Designing a nanobody against a bacterial CXXX repeat peptide modification system protein

A helical surface that mixes nonpolar side chains with polar and charged ones poses a chemical problem: a binder must cover the greasy parts while finding partners for the polar groups it takes out of water. The site on this target, a bacterial CXXX repeat peptide modification system protein, is such a surface.

Target sequence: MRNQEDWKACRTCKKHGKKELVGQVTPEERDEIRFLYERKNGLLELSLTLNKLPEQELENSGLYHKLVHDISDISARFQRWWDEKSQTYRWKNVDGGSWEIDFDSCNIFLRQ

Starting nanobody: EVQLVESGGGLVQAGGSLRLSCVASGITNSKSVMAWYRQPPGNERDWVATILGKVAYLADSVKGRFTVSRDNAKNTLYLQMNSLEPEDTATYYCWDLGRNIWGQGTLVTVSS

The predicted pose of the binder on its target:
Amino acid sequence: MRNQEDWKACRTCKKHGKKELVGQVTPEERDEIRFLYERKNGLLELSLTLNKLPEQELENSGLYHKLVHDISDISARFQRWWDEKSQTYRWKNVDGGSWEIDFDSCNIFLRQ
Amino acid sequence: EVQLVESGGGLVQAGGSLRLSCVASGITNSKSVMAWYRQPPGNERDWVATILGKVAYLADSVKGRFTVSRDNAKNTLYLQMNSLEPEDTATYYCWDLGRNIWGQGTLVTVSS
């Protein structure tokens, strides 16, 4: 369950940069984004498996077309959550920084 | 480290066309899931298109006018925008979903 924080915190696999607590969301909001995150990751994992197929088979697969559609939908919902909450809560933001959530505490951190 | 750089934006009259490019630097996976998003001035970021391999799914608002393609030899994702409307005015971003890497964006302004 903690892989989500590790995944978001390590974009380049170098040591963690400076991390600053900038806010918090409600448990209900946390549950929303955790569901989206887990589903997005599951669909991306499935895409890696399907990418082992020859490109021609992929183009003709109904399952592959549904996968692309579902990834599109879940990713849009995932990004919309971050956009909406950051506008609602107005968390501190800096150029080159990114926000991340701790699912256990519902805390929002800014990583630079 | 992978970076994404968008280009091809500019000022164009309604009815015109532009082709945006998103060039990936560093080591990339040619079968990664990629997307285009746009952020109209003063508004939230909206999904435009997602592509995996040669299979793309586009937002209803741009279907029939925009197409997505990629050139794996150049590590480049394209967005061909035709029949542009003032409502298409936005900063356009590319996104590598698996690596969670965004480009810096390229501004498209469509004048009436």

All structures and outcomes here are computed, and no experiment supports them. Numbering runs sequentially along each chain and follows no antibody scheme. Each round mutates the best design so far and is judged against it.

1. T50L/L52I/G53S/Y57K alters CDR2. The binder's Thr50, Leu52 backbone and Tyr57 hydrogen-bond to target Ser72, Tyr64 and His69, respectively, while its Gly53 grazes that tyrosine. The variant is a far poorer predicted binder and is dropped. It has no reliable modelled pose, so contacts cannot show which mutation is responsible.

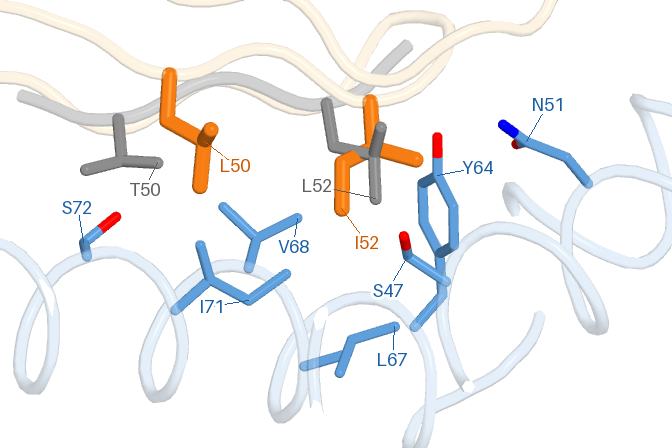
L52I/T50L near target Tyr64, Val68 and Ser72, with old side chains gray, new ones orange and target residues blue. In every panel, a dashed line is a polar contact in that particular model; the text counts only contacts that most of the models share.

2. G53N/Y57D replaces the glycine beside target Tyr64 and the tyrosine bonded to target His69. Predicted affinity increases greatly, and both mutations are kept. In a shifted pose, Asn53 hydrogen-bonds to target Asn51 and Tyr64, and Asp57 to target His69 and Ser72. The added polar pairing plausibly helps, though neither mutation is tested alone.

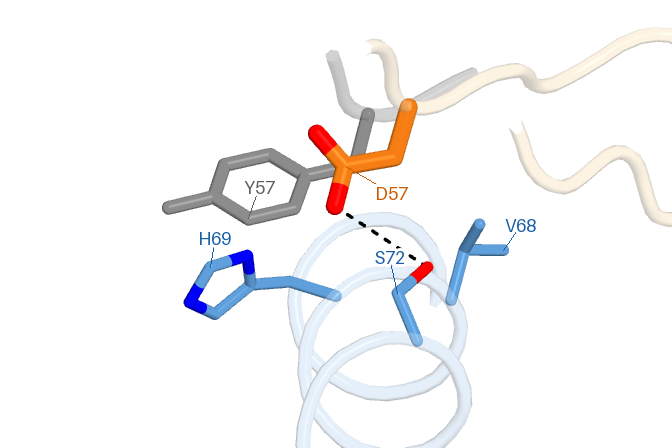
Y57D beside target Val68, His69 and Ser72.

3. L97F/N100Y changes CDR3 residues that rest on target Leu44 and Glu5, respectively. The variant comes out far behind in the prediction. Both rings find several partners, including target Lys40, but the binder moves and loses contacts elsewhere with target Leu44, Ser72 and Ser75. The added bulk may displace a better arrangement.

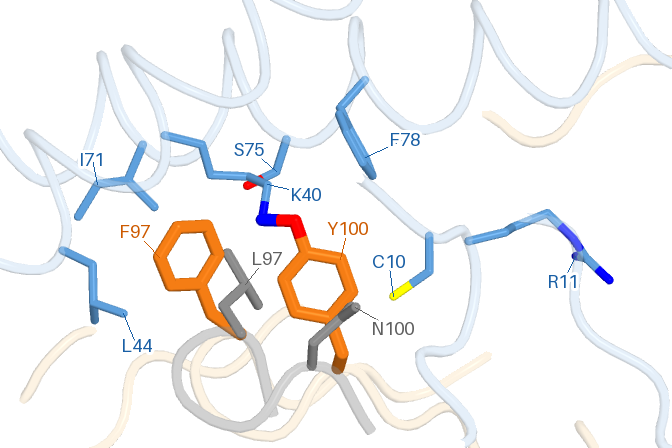
N100Y/L97F among target Lys40, Leu44, Ile71 and Phe78.

4. L97I/G98T changes the leucine on target Leu44 and a glycine with no stable partner. The pair is expected to enhance affinity and is carried forward. Ile97 reaches target Ser75 as well as Leu44, Thr98 brushes the latter, and the binder's Trp95 gains target Lys40. Branching near the backbone may help this loop fit.

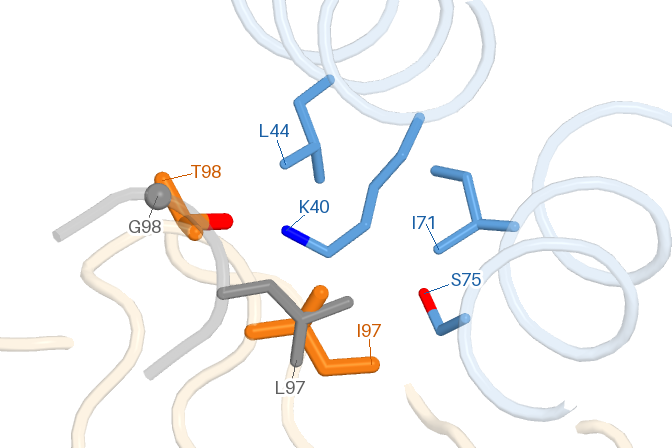
L97I/G98T near target Lys40, Leu44 and Ser75.

5. K31D/K54V replaces a CDR1 lysine whose backbone bonds to target Asn51 and a CDR2 lysine lying against target Glu59. Predicted affinity is essentially unchanged, and the pair is not kept. Val54 touches target Glu55 and Glu59, but Asp31 has no lasting contact and the binder's Asn53 loses both hydrogen bonds. Gains and losses may cancel.

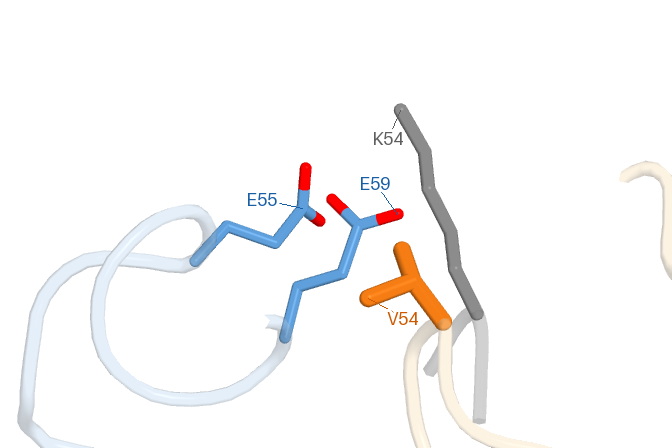
K54V beside target Glu55 and Glu59.

6. V55M/D57L changes the valine nestled against target Tyr64, His65 and Val68, and the aspartate bonded to target His69 and Ser72. This is a poorer predicted binder. Met55 keeps the same neighbours, while Leu57 only leans on target His69. Losing the aspartate's hydrogen bonds is a likely cost, and the binder's Tyr37 also loses its bond to the target backbone.

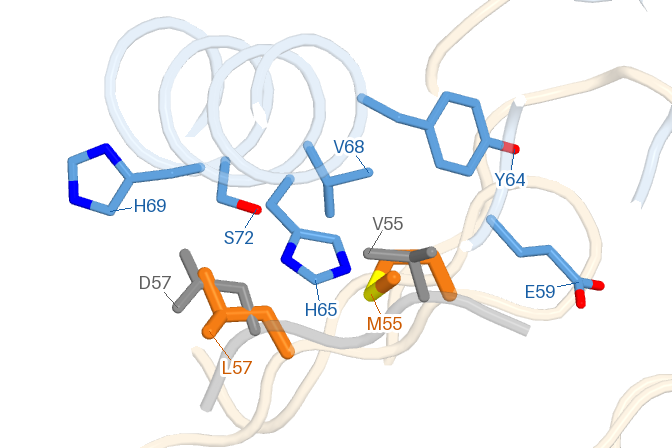
V55M/D57L along target Tyr64, His65, His69 and Ser72.

7. T28L/K54V alters a threonine without a steady partner and the lysine on target Glu59. The prediction is about level, so the round 4 design stays. Leu28 finds no partner either, and Val54 again adds target Glu55. The pose shifts and sheds contacts with target Asn51 and Leu44, perhaps offsetting that addition.

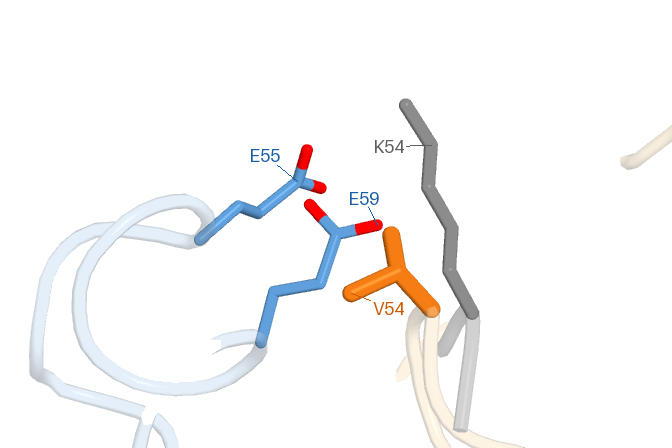
K54V with target Glu55 and Glu59.

8. V33Q/I97F replaces two residues that share target Leu44, the valine also touching target Ile71 and the isoleucine target Ser75. Predicted affinity decreases sharply. The binder shifts, Gln33 retains only target Ile71, and Phe97 trades target Ser75 for Lys40. A polar amide probably suits this nonpolar patch poorly, and the ring may again be too bulky.

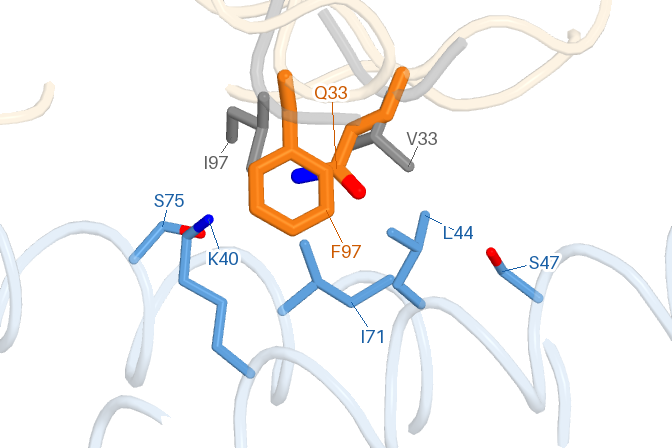
I97F/V33Q around target Lys40, Leu44 and Ile71.

9. T28L/K31D/K54V/N100D combines the mutations of rounds 5 and 7 with one at an asparagine that skims target Gln4 and Cys13. The outgoing lysines contact target Asn51 and Glu59. This variant comes out ahead in the prediction and becomes the best design so far. Asp31 rests on target Leu48 and bonds to target Asn51, Val54 spans target Glu55 and Glu59, and Asp100 grazes target Thr12 and Phe78. The binder's Asn53 loses its hydrogen bonds. N100D is the new ingredient, but its faint contacts explain little, and the combination may matter.

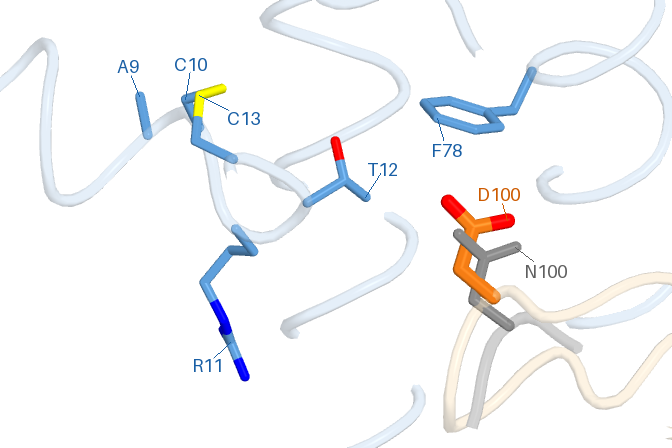
N100D near target Thr12, Cys13 and Phe78.

10. S30K/V54I changes a serine just reaching target Asn51 and the valine on target Glu55 and Glu59. Predicted affinity holds about steady, and neither mutation is adopted. Ile54 keeps the same partners, and Lys30 hydrogen-bonds with target Asn51. Such bonds may merely replace bonds to water.

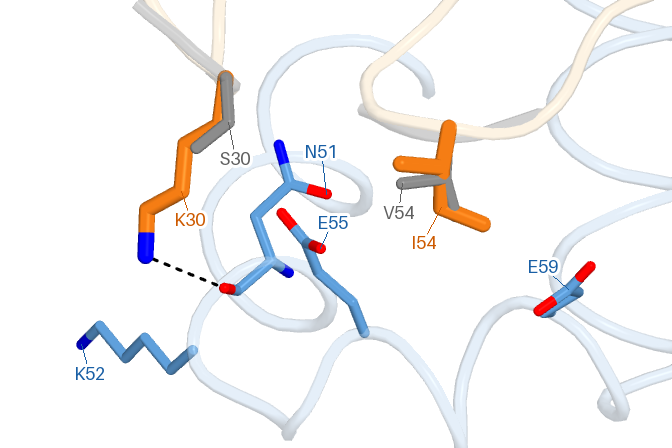
V54I/S30K beside target Asn51, Glu55 and Glu59.

11. S30R/V55Q replaces that same serine and the valine on target Tyr64, His65 and Val68. The pair is expected to reduce affinity. Arg30 has no stable contact, while Gln55 bonds to target His65 and the backbone of target Leu58 and Glu59. These bonds apparently fail to repay its lost packing on target Val68 and the lost bond from the binder's Asp57 to target Ser72.

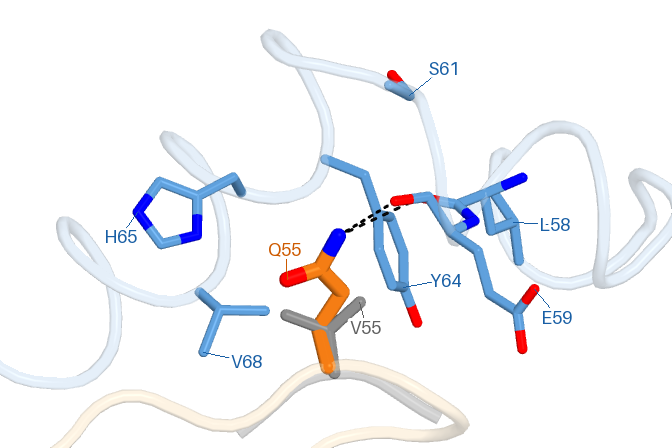
V55Q among target Leu58, Glu59, His65 and Val68.

12. N53V/V55H changes two residues lying against target Tyr64, the valine also meeting target His65 and Val68. The result is a much poorer predicted binder. His55 keeps those three neighbours and Val53 reaches target Asn51 and Glu55, while the binder's Asp31 loses its hydrogen bond. The contacts do not readily explain so large a drop.

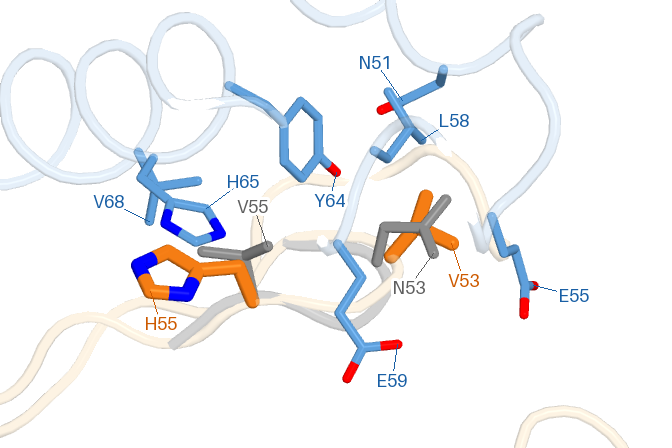
V55H/N53V near target Asn51, Glu55, Tyr64 and His65.

13. V55A/D100F trims the same valine and replaces the aspartate that grazes target Thr12 and Phe78. The variant falls behind in the prediction. Phe100 lies against target Arg11, Phe78 and Gln79, but Ala55 no longer reaches target Val68. The pose shifts and hydrogen bonds to target Ser72 and Ala76 disappear, losses that probably outweigh the new packing.

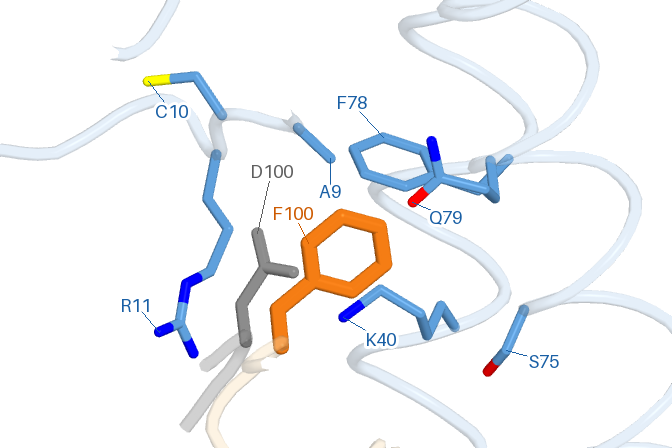
D100F beside target Arg11, Phe78 and Gln79.

14. D31E/D100N lengthens the aspartate at target Leu48 and Asn51 and neutralizes the one near target Thr12 and Phe78. Predicted affinity decreases. Glu31 keeps the packing but loses the hydrogen bond, and Asn100 has no steady partner. Either reach at position 31 or charge at position 100 could matter.

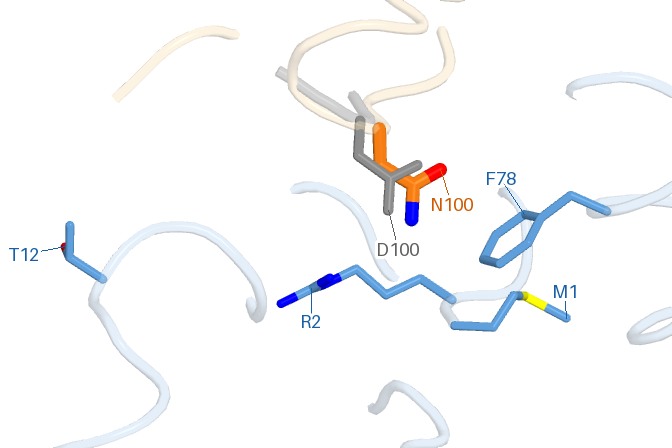
D100N near target Thr12 and Phe78.

15. V54K/I97M replaces the valine on target Glu55 and Glu59 and the isoleucine on target Ser75. These changes are expected to reduce affinity. In a shifted pose, Lys54 touches only target Glu59, Met97 moves to target Ile71, and the binder's Asp31 leaves target Leu48. Since exchanging lysine for valine looked neutral in rounds 5 and 7, the flexible methionine is the likelier cause, though unproven.

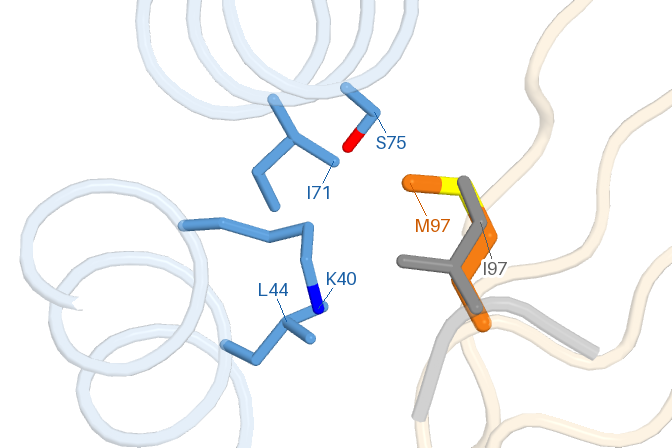
I97M among target Leu44, Ile71 and Ser75.

16. L52F/V55R enlarges two residues that both cover target Tyr64 and Val68. The variant comes out far behind in the prediction. Phe52 adds target Ser47 and Asn51, and Arg55 bonds to target His65. However, the binder's Asp57 loses its packing on target His69 and its bond to target Ser72, suggesting that bulk disturbs the loop's fit.

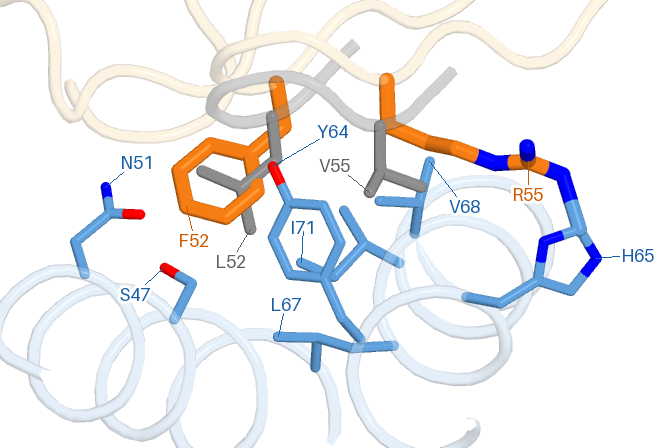
L52F/V55R around target Ser47, Tyr64, His65 and Val68.

17. V55K/D57S changes the valine on target Tyr64, His65 and Val68 and the aspartate bridging target His69 and Ser72. Predicted affinity decreases greatly. Lys55 keeps the valine's neighbours, but Ser57 only brushes target Val68. Serine seems too short to form the bridge, and placing a charge on a partly nonpolar patch may add to the cost.

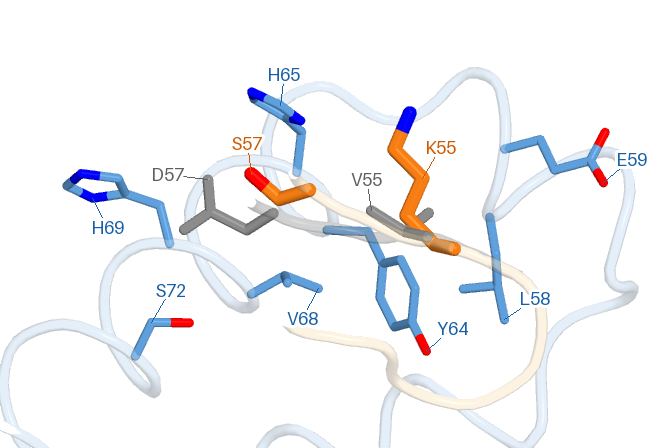
V55K/D57S along target Tyr64, Val68, His69 and Ser72.

The best design overall comes from round 9. It carries T28L/K31D/G53N/K54V/Y57D/L97I/G98T/N100D and is a far better predicted binder than the start, with a confidently modelled interface.

Final sequence: EVQLVESGGGLVQAGGSLRLSCVASGILNSDSVMAWYRQPPGNERDWVATILNVVADLADSVKGRFTVSRDNAKNTLYLQMNSLEPEDTATYYCWDITRDIWGQGTLVTVSS

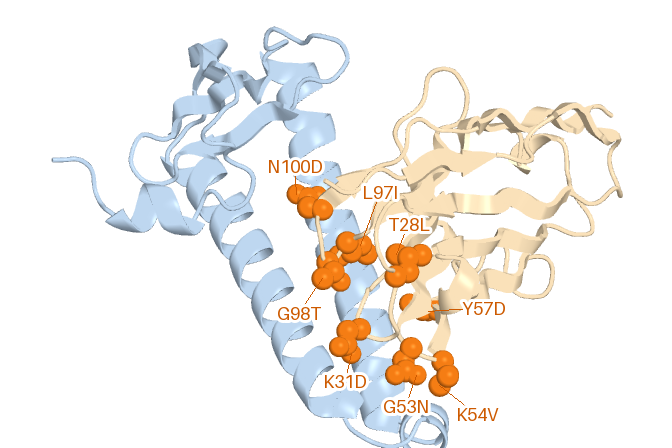
The final complex, with the target pale blue, the binder pale orange and the mutated side chains as orange spheres.

The predictions favor compact nonpolar side chains on two patches: the binder's Leu52 and Val55 on target Tyr64 and Val68, and its Val33 and Ile97 around target Leu44, Ile71 and Ser75. Every variant replacing the binder's Val55 fares worse, although each carries a second mutation. The binder's aromatic Tyr37, Trp47, Trp95 and Trp102, never varied, cover the target helix from Ser72 to Gln79.

Among polar contacts, the predictions favor short side chains with the proper reach, above all the binder's Asp57 between target His69 and Ser72. Its Thr50 also bonds to that serine, and more tentative support goes to its Asp31, at target Asn51, and its Asp100. Binder position 54 appears tolerant. The changes to avoid, judging from combined mutations, are aromatic rings at binder positions 52, 97 and 100, glutamine at 33, and anything that buys extra contacts by breaking the bridge at 57.